# Tuning a nanobody against a Paenibacillus thioredoxin

The target is a thioredoxin from Paenibacillus, a member of a family of small proteins known for thiol-disulfide exchange. The site is mostly helical, with contributions from nearby loops and the N-terminus.

Target sequence: MKELAELTEKELLGRLAEPGNREAVLFFTPLCGTCKVAERMLQVVEASGKAIPLHKLNINYARELRQRWQIASVPCLVVVEAGEVQAREYAMHGVDFLFDLLKEA

Starting nanobody: QVQLQESGGGLVQAGGSLRLSCAASGRTFSNYIIGWFRQAPGKEREFVATVDWSTGRTVYADFVKGRFTLSRDNAKNMVYLQMNSLKPEDTAVYYCGALSDDGSAGDPGSDWYWGQGTQVTVSS

Backbone model:
Amino acid sequence: MKELAELTEKELLGRLAEPGNREAVLFFTPLCGTCKVAERMLQVVEASGKAIPLHKLNINYARELRQRWQIASVPCLVVVEAGEVQAREYAMHGVDFLFDLLKEA
Amino acid sequence: QVQLQESGGGLVQAGGSLRLSCAASGRTFSNYIIGWFRQAPGKEREFVATVDWSTGRTVYADFVKGRFTLSRDNAKNMVYLQMNSLKPEDTAVYYCGALSDDGSAGDPGSDWYWGQGTQVTVSS
């Protein structure tokens, strides 16, 4: 399976400045075991072919969004639409939960 | 560590059926996601179906379109993939995979554990 595409904060800020559909970002750090498990679940959701765009972002290089979106810890999955946070999830719960959260309307 | 053993692969005519089995042993599986993946020659391994062991909830890849059914037997620690209406494009090595859903069980391997794989060949 392909790894989730990683964004820089600058890239994500650029995406947020445009009118946009729902997308999701997994905030992570490299040495976080629970972040890796979260990414592995999201890869399954992405491979289903029915998910909104999924990216990951290293929180150590995301100071503005960490503060703006009040990200308290990692992993954190943020769903955003039209520049506004629709969900912030710290517990992944399971692949079926993530599938329901992240599927296209 | 979890141990996975696949069985049930073989040669089948297009339109036919096969049932794959995965025997899971080792650690308690209450926090595991277990499922089936496949890999055709020259392609990356792709998701087919998973089940959350604790809840029994399943997710299928879009290409399955109702042709495959994943089930489990908690008492025997078995996961099954019933494959119906098989097509030549379903030809692949099918792998059973397991992932701990809490992240702590995978240290340093917070990643999928794989079985040896079982060959499925669908002839036209």

All structures and outcomes here come from computational prediction, and none is measured. Numbering runs sequentially along each chain, without an antibody scheme, and residues belong to the binder unless marked as the target's.

At the start, CDR3 meets the target helix carrying Lys36, Val37, Arg40 and Val44. CDR1 touches target Met41 and Val95, CDR2 faces target Asp96, and the framework reaches target Met1, Val44, Ala47 and Ser48. Each candidate is made from the best design so far, the incumbent, and compared with it.

## 1. D111E/W112F

What would you expect from D111E/W112F in CDR3?

Result: Expect weaker binding. In the incumbent, Asp111 forms a salt bridge with target Arg40, and Trp112 rests against target Met1, Arg40 and Val44. The candidate cannot be placed reliably on the target. Both replacements preserve chemical class, so length or shape may matter, though the blame cannot be divided.

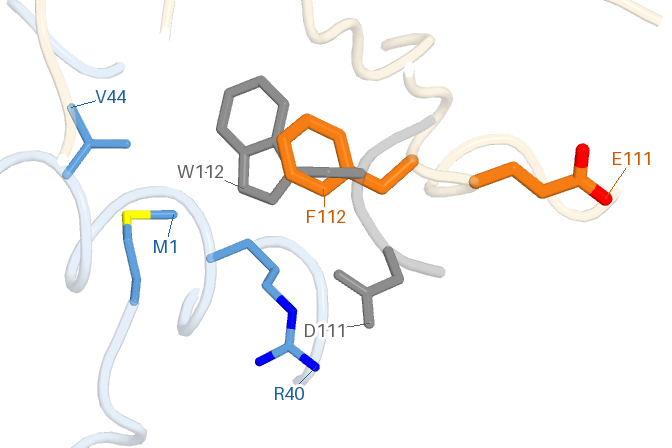
D111E/W112F laid onto the incumbent's pose, with old side chains gray, new ones orange, and target Met1, Arg40 and Val44 blue. Throughout, dashed lines are the polar contacts of just the one model drawn; only those that persist from model to model count as bonds in the text.

## 2. L99E/S110Q

Is L99E/S110Q, also in CDR3, a downgrade from the incumbent?

Result: Yes, a predicted downgrade. Leu99 lies against target Val37 and Arg40, and Ser110 against target Lys36. No dependable binding geometry emerges after the replacements. Putting a charge beside a hydrophobic valine is a plausible cost, but the glutamine could contribute too.

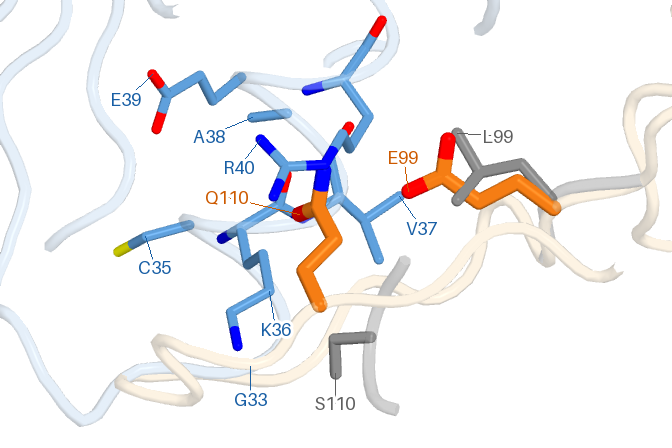
L99E/S110Q laid onto the incumbent's pose, near target Lys36, Val37 and Arg40.

## 3. D101M

Does D101M in CDR3 keep, gain or lose binding?

Result: It is predicted to gain a great deal. Asp101 only grazes target Val37 and Met41, whereas methionine settles against target Met41 and Gly94. A flexible, nonpolar chain probably suits this patch better than a carboxylate, which prefers water. Framework Asp62 also gains a backbone hydrogen bond to target Ala47. D101M carries forward.

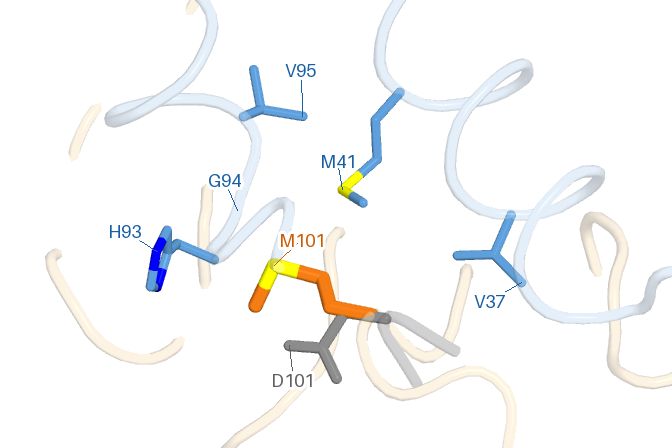
D101M beside target Val37, Met41 and Gly94.

## 4. M101D/D111S

What should happen with M101D/D111S?

Result: Expect much weaker binding. The candidate gives up the methionine against target Met41 and Gly94, along with Asp111, which now forms salt bridges to both target Lys36 and Arg40. Its placement becomes uncertain. Undoing the previous gain probably hurts, leaving the serine's share unknown.

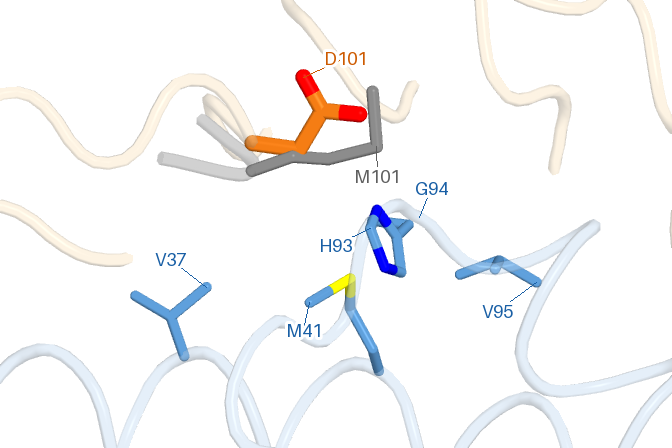
M101D laid onto the incumbent's pose, near target Met41 and Gly94.

## 5. I33Y/S110D

Should I33Y/S110D count as a step down?

Result: Yes, a large one in the prediction. Ile33 in CDR1 contacts target Met41 and Val95, while Ser110 sits against target Gly33 and Lys36. An aspartate near that lysine might look attractive, yet no convincing complex emerges. Either the new charge or tyrosine's hydroxyl could be poorly accommodated.

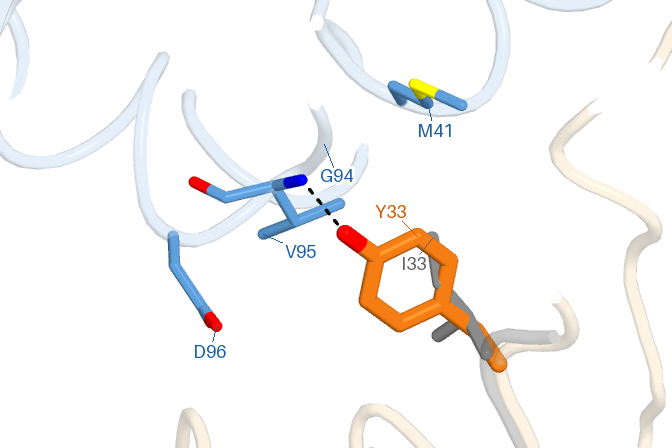
I33Y beside target Met41 and Val95.

## 6. Y32W/R57S/A105V

Is Y32W/R57S/A105V expected to keep, gain or lose binding?

Result: It is expected to keep it. Positions 32 in CDR1 and 105 in CDR3 make no consistent target contact before or after. In CDR2, Arg57 touches target Asp96 and forms a salt bridge with target Asp100; serine instead hydrogen-bonds to that Asp96. Met101 loses contact with target Gly94. The incumbent stays.

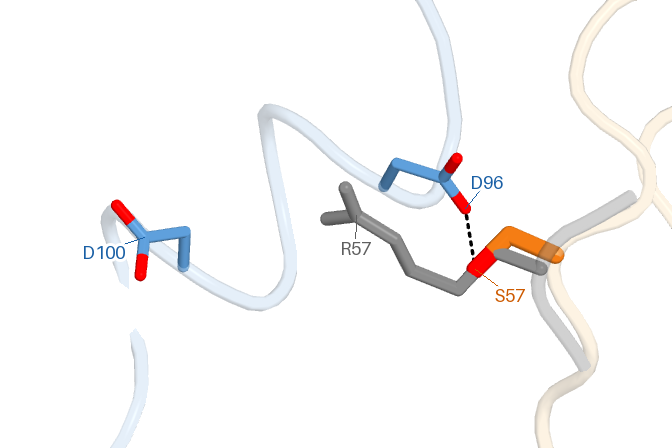
R57S beside target Asp96 and Asp100.

## 7. R57S

What would you expect from R57S alone?

Result: Expect weaker binding. Serine still touches target Asp96, but the salt bridge to target Asp100 disappears. So do the hydrogen bonds from Thr55 to target Asp96 and from Asp62 to target Ala47, and Met101's contact with target Gly94. A new contact between Val59 and target Val95 apparently cannot compensate.

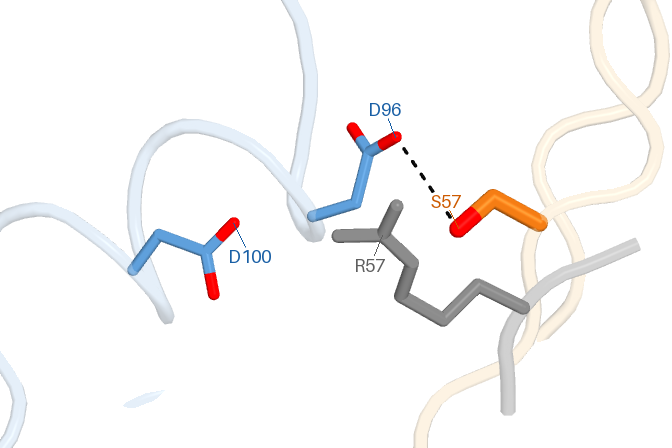
R57S with target Asp96 and Asp100.

## 8. D111E

Is D111E a downgrade?

Result: Yes, it is modelled as one. Aspartate nestles against target Lys36 and Arg40 and pairs with both charges, while the longer glutamate pairs only with the arginine. Other contacts shift: Arg57 gains a salt bridge to target Asp96 as Thr55 loses its hydrogen bond there. Reach seems to matter as well as charge.

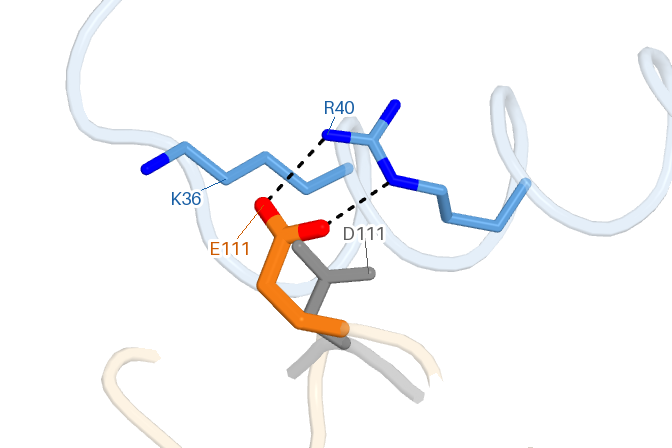
D111E beside target Lys36 and Arg40.

## 9. I33K

Does I33K keep, gain or lose binding?

Result: It is predicted to lose heavily. Isoleucine's contacts with target Met41 and Val95 give way to a complex with no trustworthy arrangement. Lysine would probably have to shed water from its charge to occupy this hydrophobic spot.

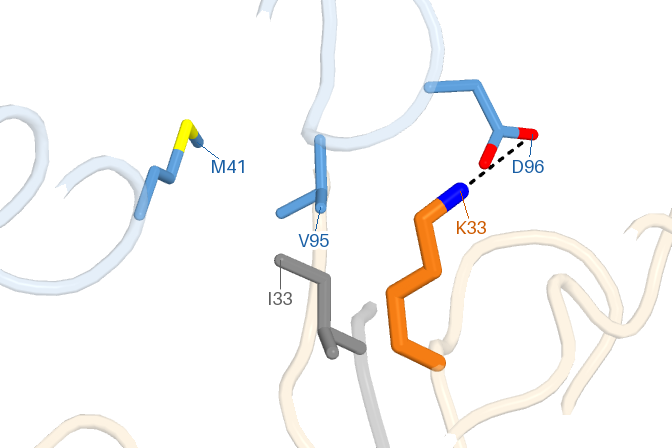
I33K near target Met41, Val95 and Asp96.

## 10. D52E/R57W/L99F

What should we expect from D52E/R57W/L99F?

Result: Expect much weaker binding, despite several new contacts. Glu52 in CDR2 reaches target Gly94 and hydrogen-bonds to the backbone of target Val95 and Asp96, though, like Asp52, it stays near the latter's negative charge. Trp57 covers target Val95, Asp96 and Phe99 but forfeits the salt bridge to target Asp100. The binder's Phe99 touches target Val37 as well as Arg40.

Meanwhile, Ile33 loses target Met41, and the hydrogen bonds from Thr55 and Asp62 to target Asp96 and Ala47 vanish. The larger side chains may be unseating their neighbours.

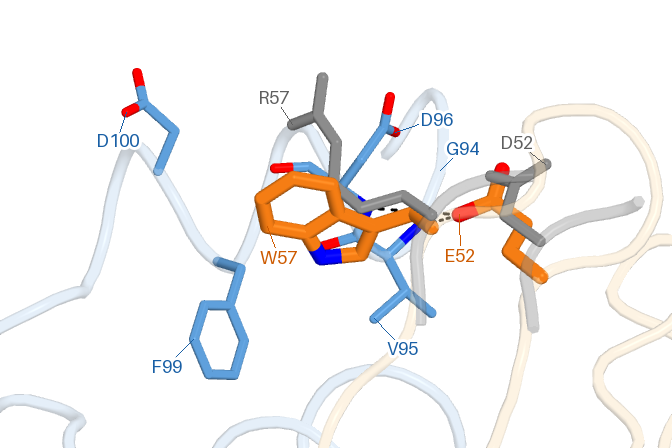
D52E/R57W near target Val95, Asp96, Phe99 and Asp100.

## 11. M101R/S110N

Should M101R/S110N be considered a downgrade?

Result: No, a predicted upgrade. Arg101 trades methionine's contacts with target Met41 and Gly94 for a hydrogen bond to the backbone of target His93. Asn110 retains serine's contacts with target Gly33 and Lys36 and adds target Val37. Val59 in CDR2 also picks up target Val95 and Phe99. Both replacements carry forward.

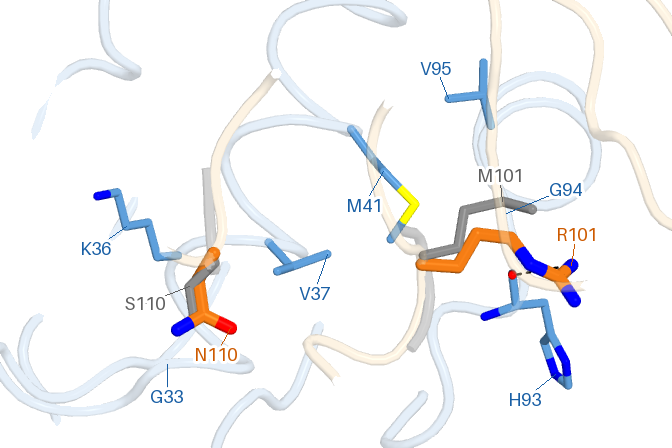
M101R/S110N with target Gly33, Lys36, Val37, Met41 and His93.

## 12. R101M

Will R101M keep, gain or lose binding?

Result: It is predicted to lose binding. The hydrogen bond to target His93 goes, and methionine now only skims target Val37, Met41, His93 and Gly94. With Asn110 held constant, arginine is the favored residue in this incumbent, perhaps because of that bond.

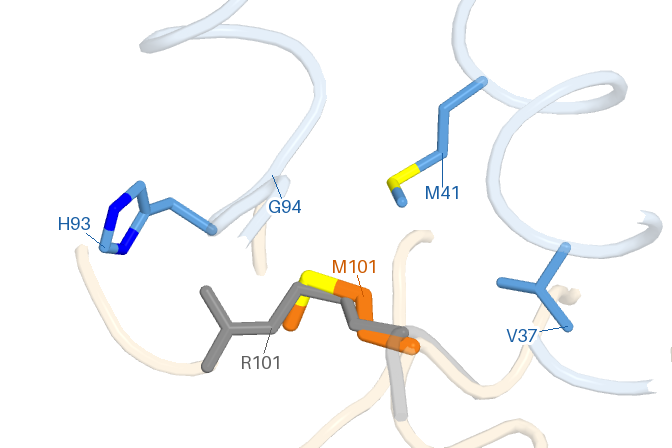
R101M near target Val37, Met41, His93 and Gly94.

## 13. D111Q

What would D111Q do?

Result: Expect far weaker binding. Neutral glutamine cannot replace the salt bridges to target Lys36 and Arg40, and merely brushes the arginine. Neighbouring Asn110 also loses target Val37. This suggests that the negative charge is a major part of Asp111's contribution.

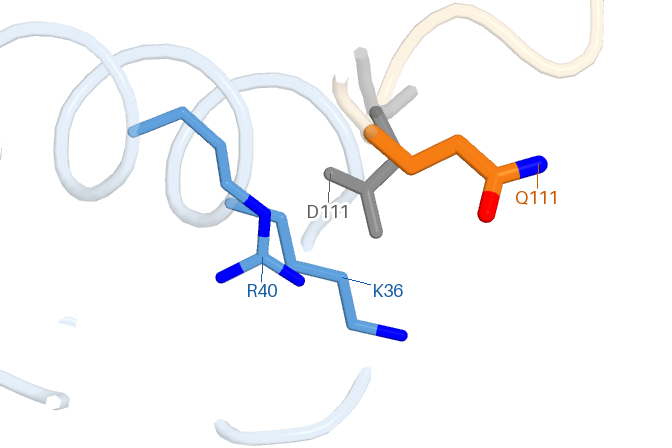
D111Q beside target Lys36 and Arg40.

## 14. T50I/R57K/L99F

Is T50I/R57K/L99F a step down from the incumbent?

Result: Yes, a steep predicted drop. Position 50 in CDR2 stays at the fringe of target Val44 and Val95. Lys57 keeps arginine's salt bridge to target Asp96 but not to target Asp100. Phe99, like leucine, meets target Val37 and Arg40. Elsewhere, Ile33 loses target Met41, and Asn110 loses target Gly33 and Val37. Candidate 10 shares L99F, making its bulk a suspect, though it is never tested alone.

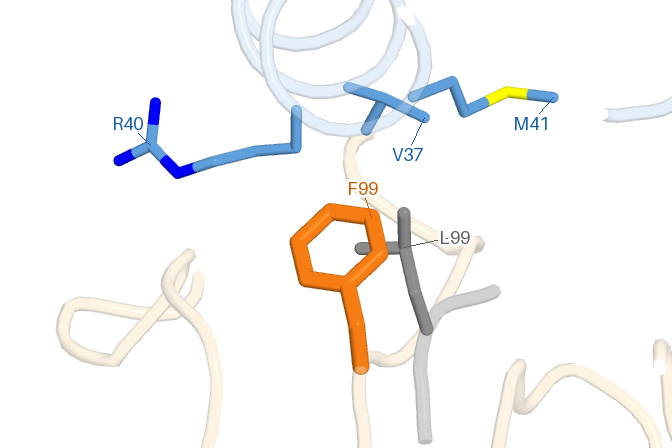
L99F beside target Val37, Arg40 and Met41.

## 15. D111W

Does D111W keep, gain or lose binding?

Result: A large loss is predicted. Tryptophan removes the charge that pairs with target Lys36 and Arg40, and the nanobody finds no well-defined position. Aromatic rings can interact favorably with cations, but this one apparently cannot stand in for a compact acid.

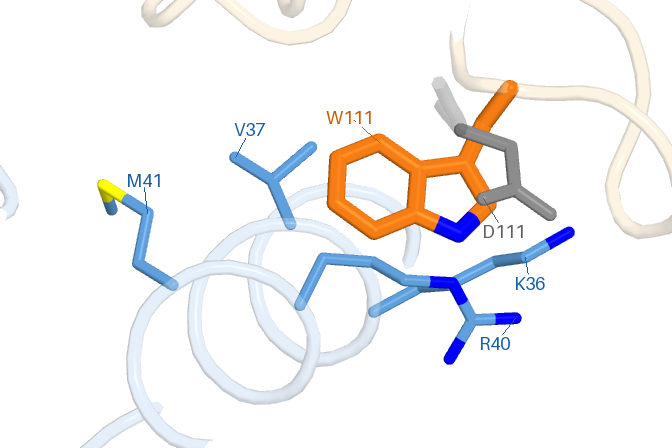
D111W laid onto the incumbent's pose, near target Lys36 and Arg40.

## 16. R101N

What would you expect from R101N?

Result: Expect weaker binding. Asparagine exchanges the hydrogen bond to target His93 for one to the backbone of target Val95, and lies against target Gly94 and Val95. Leu99 also gains target Met41. These contacts do not explain the decline.

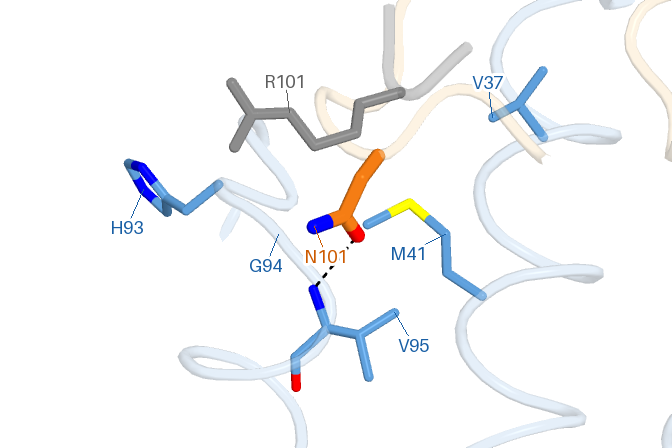
R101N near target His93, Gly94 and Val95.

## 17. I33W

Should I33W count as a downgrade?

Result: No, essentially a lateral move in the prediction. Isoleucine contacts target Met41, Gly94 and Val95, while tryptophan contacts target Met41, Val44 and Val95. Val59 reaches target Val44 too. The patch seems to have room for a large hydrophobic group without rewarding it, and the incumbent stays.

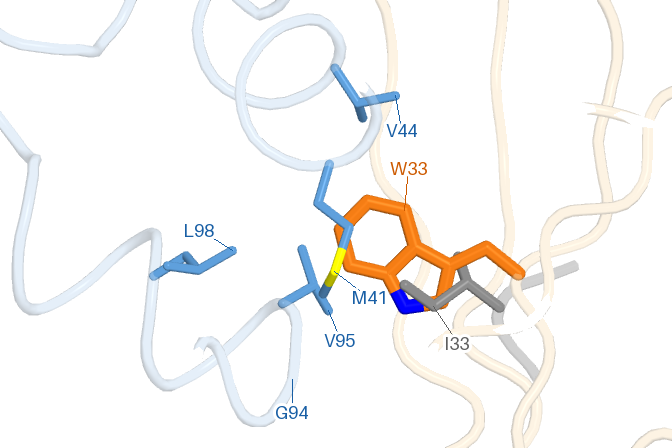
I33W beside target Met41, Val44, Gly94 and Val95.

## 18. I33K

On the present incumbent, does I33K keep, gain or lose binding?

Result: It is again predicted to lose heavily. Without isoleucine against target Met41, Gly94 and Val95, no reliable arrangement appears. Since tryptophan is tolerated, lysine's charge is a likelier problem than its size.

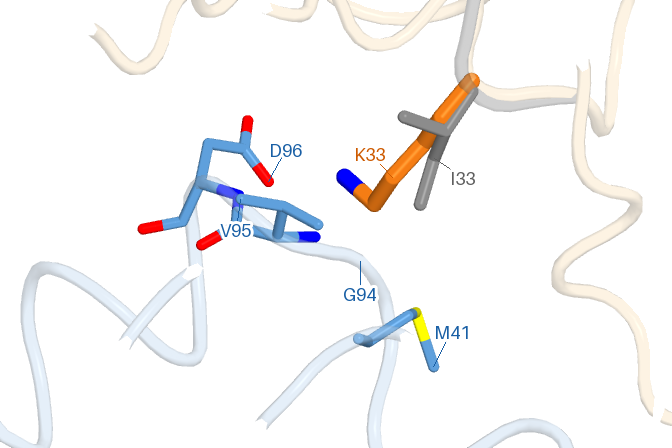
I33K laid onto the incumbent's pose, near target Met41, Gly94 and Val95.

## 19. I33L/R57S/R101M

What should happen with I33L/R57S/R101M?

Result: Expect stronger binding. Of isoleucine's partners, Leu33 keeps only target Val95. Met101 gives up the bond to target His93 and takes up contact with target Met41. Ser57 replaces salt bridges to target Asp96 and Asp100 with a hydrogen bond to the former, and Val59 moves from target Val95 and Phe99 to target Val44.

The contacts offer no clear reason for the gain. R57S and R101M each fare worse alone, so the replacements may depend on one another, but leucine's own effect is untested. All three carry forward.

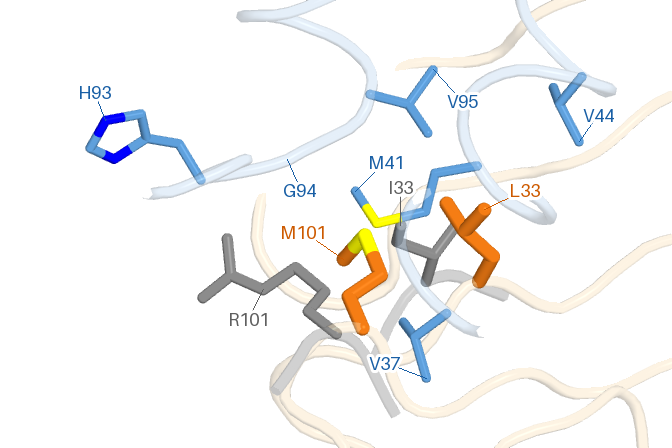
I33L/R101M near target Met41, His93 and Val95.

## The best design

Candidate 19 is the overall best. It differs from the start by I33L/R57S/D101M/S110N and is predicted to bind far better, with a confidently modelled interface.

Its sequence: QVQLQESGGGLVQAGGSLRLSCAASGRTFSNYLIGWFRQAPGKEREFVATVDWSTGSTVYADFVKGRFTLSRDNAKNMVYLQMNSLKPEDTAVYYCGALSMDGSAGDPGNDWYWGQGTQVTVSS

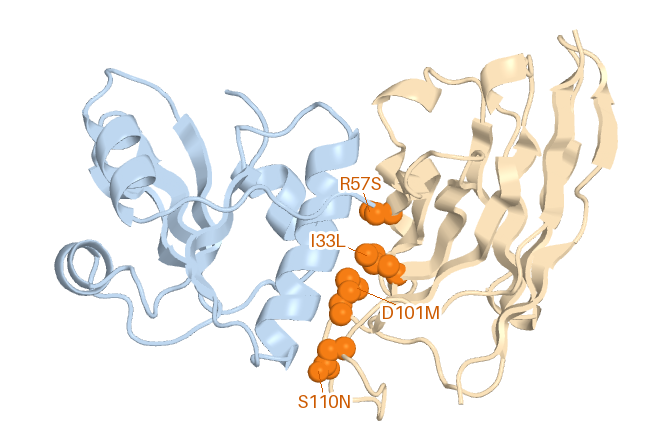
The whole final complex, with the target pale blue, the binder pale orange and side chains that differ from the start as orange spheres.

## What this target wants from a binder

The predictions favor a short acid at position 111, paired with target Lys36 and Arg40. Glutamate does worse, and glutamine and tryptophan much worse. Beside it, the best design has Trp112 against target Met1, Arg40 and Val44, Leu99 against target Arg40, and neutral Asn110 against target Gly33 and Val37. Framework Phe37 and Phe47 add hydrophobic contacts, although neither is varied.

Near target Met41 and Val95, the predictions favor a hydrophobic residue at position 33: isoleucine, tryptophan or, in combination, leucine. Position 101 suits methionine or arginine, depending on the other replacements. Position 57 is similarly conditional, meeting target Asp96 with arginine or, in the best design, a hydrogen-bonding serine.

They disfavor lysine at 33, aspartate or asparagine at 101, and every tested departure from Asp111. Combinations that replace Leu99 or Trp112 also fare poorly, which argues for caution there without isolating either position.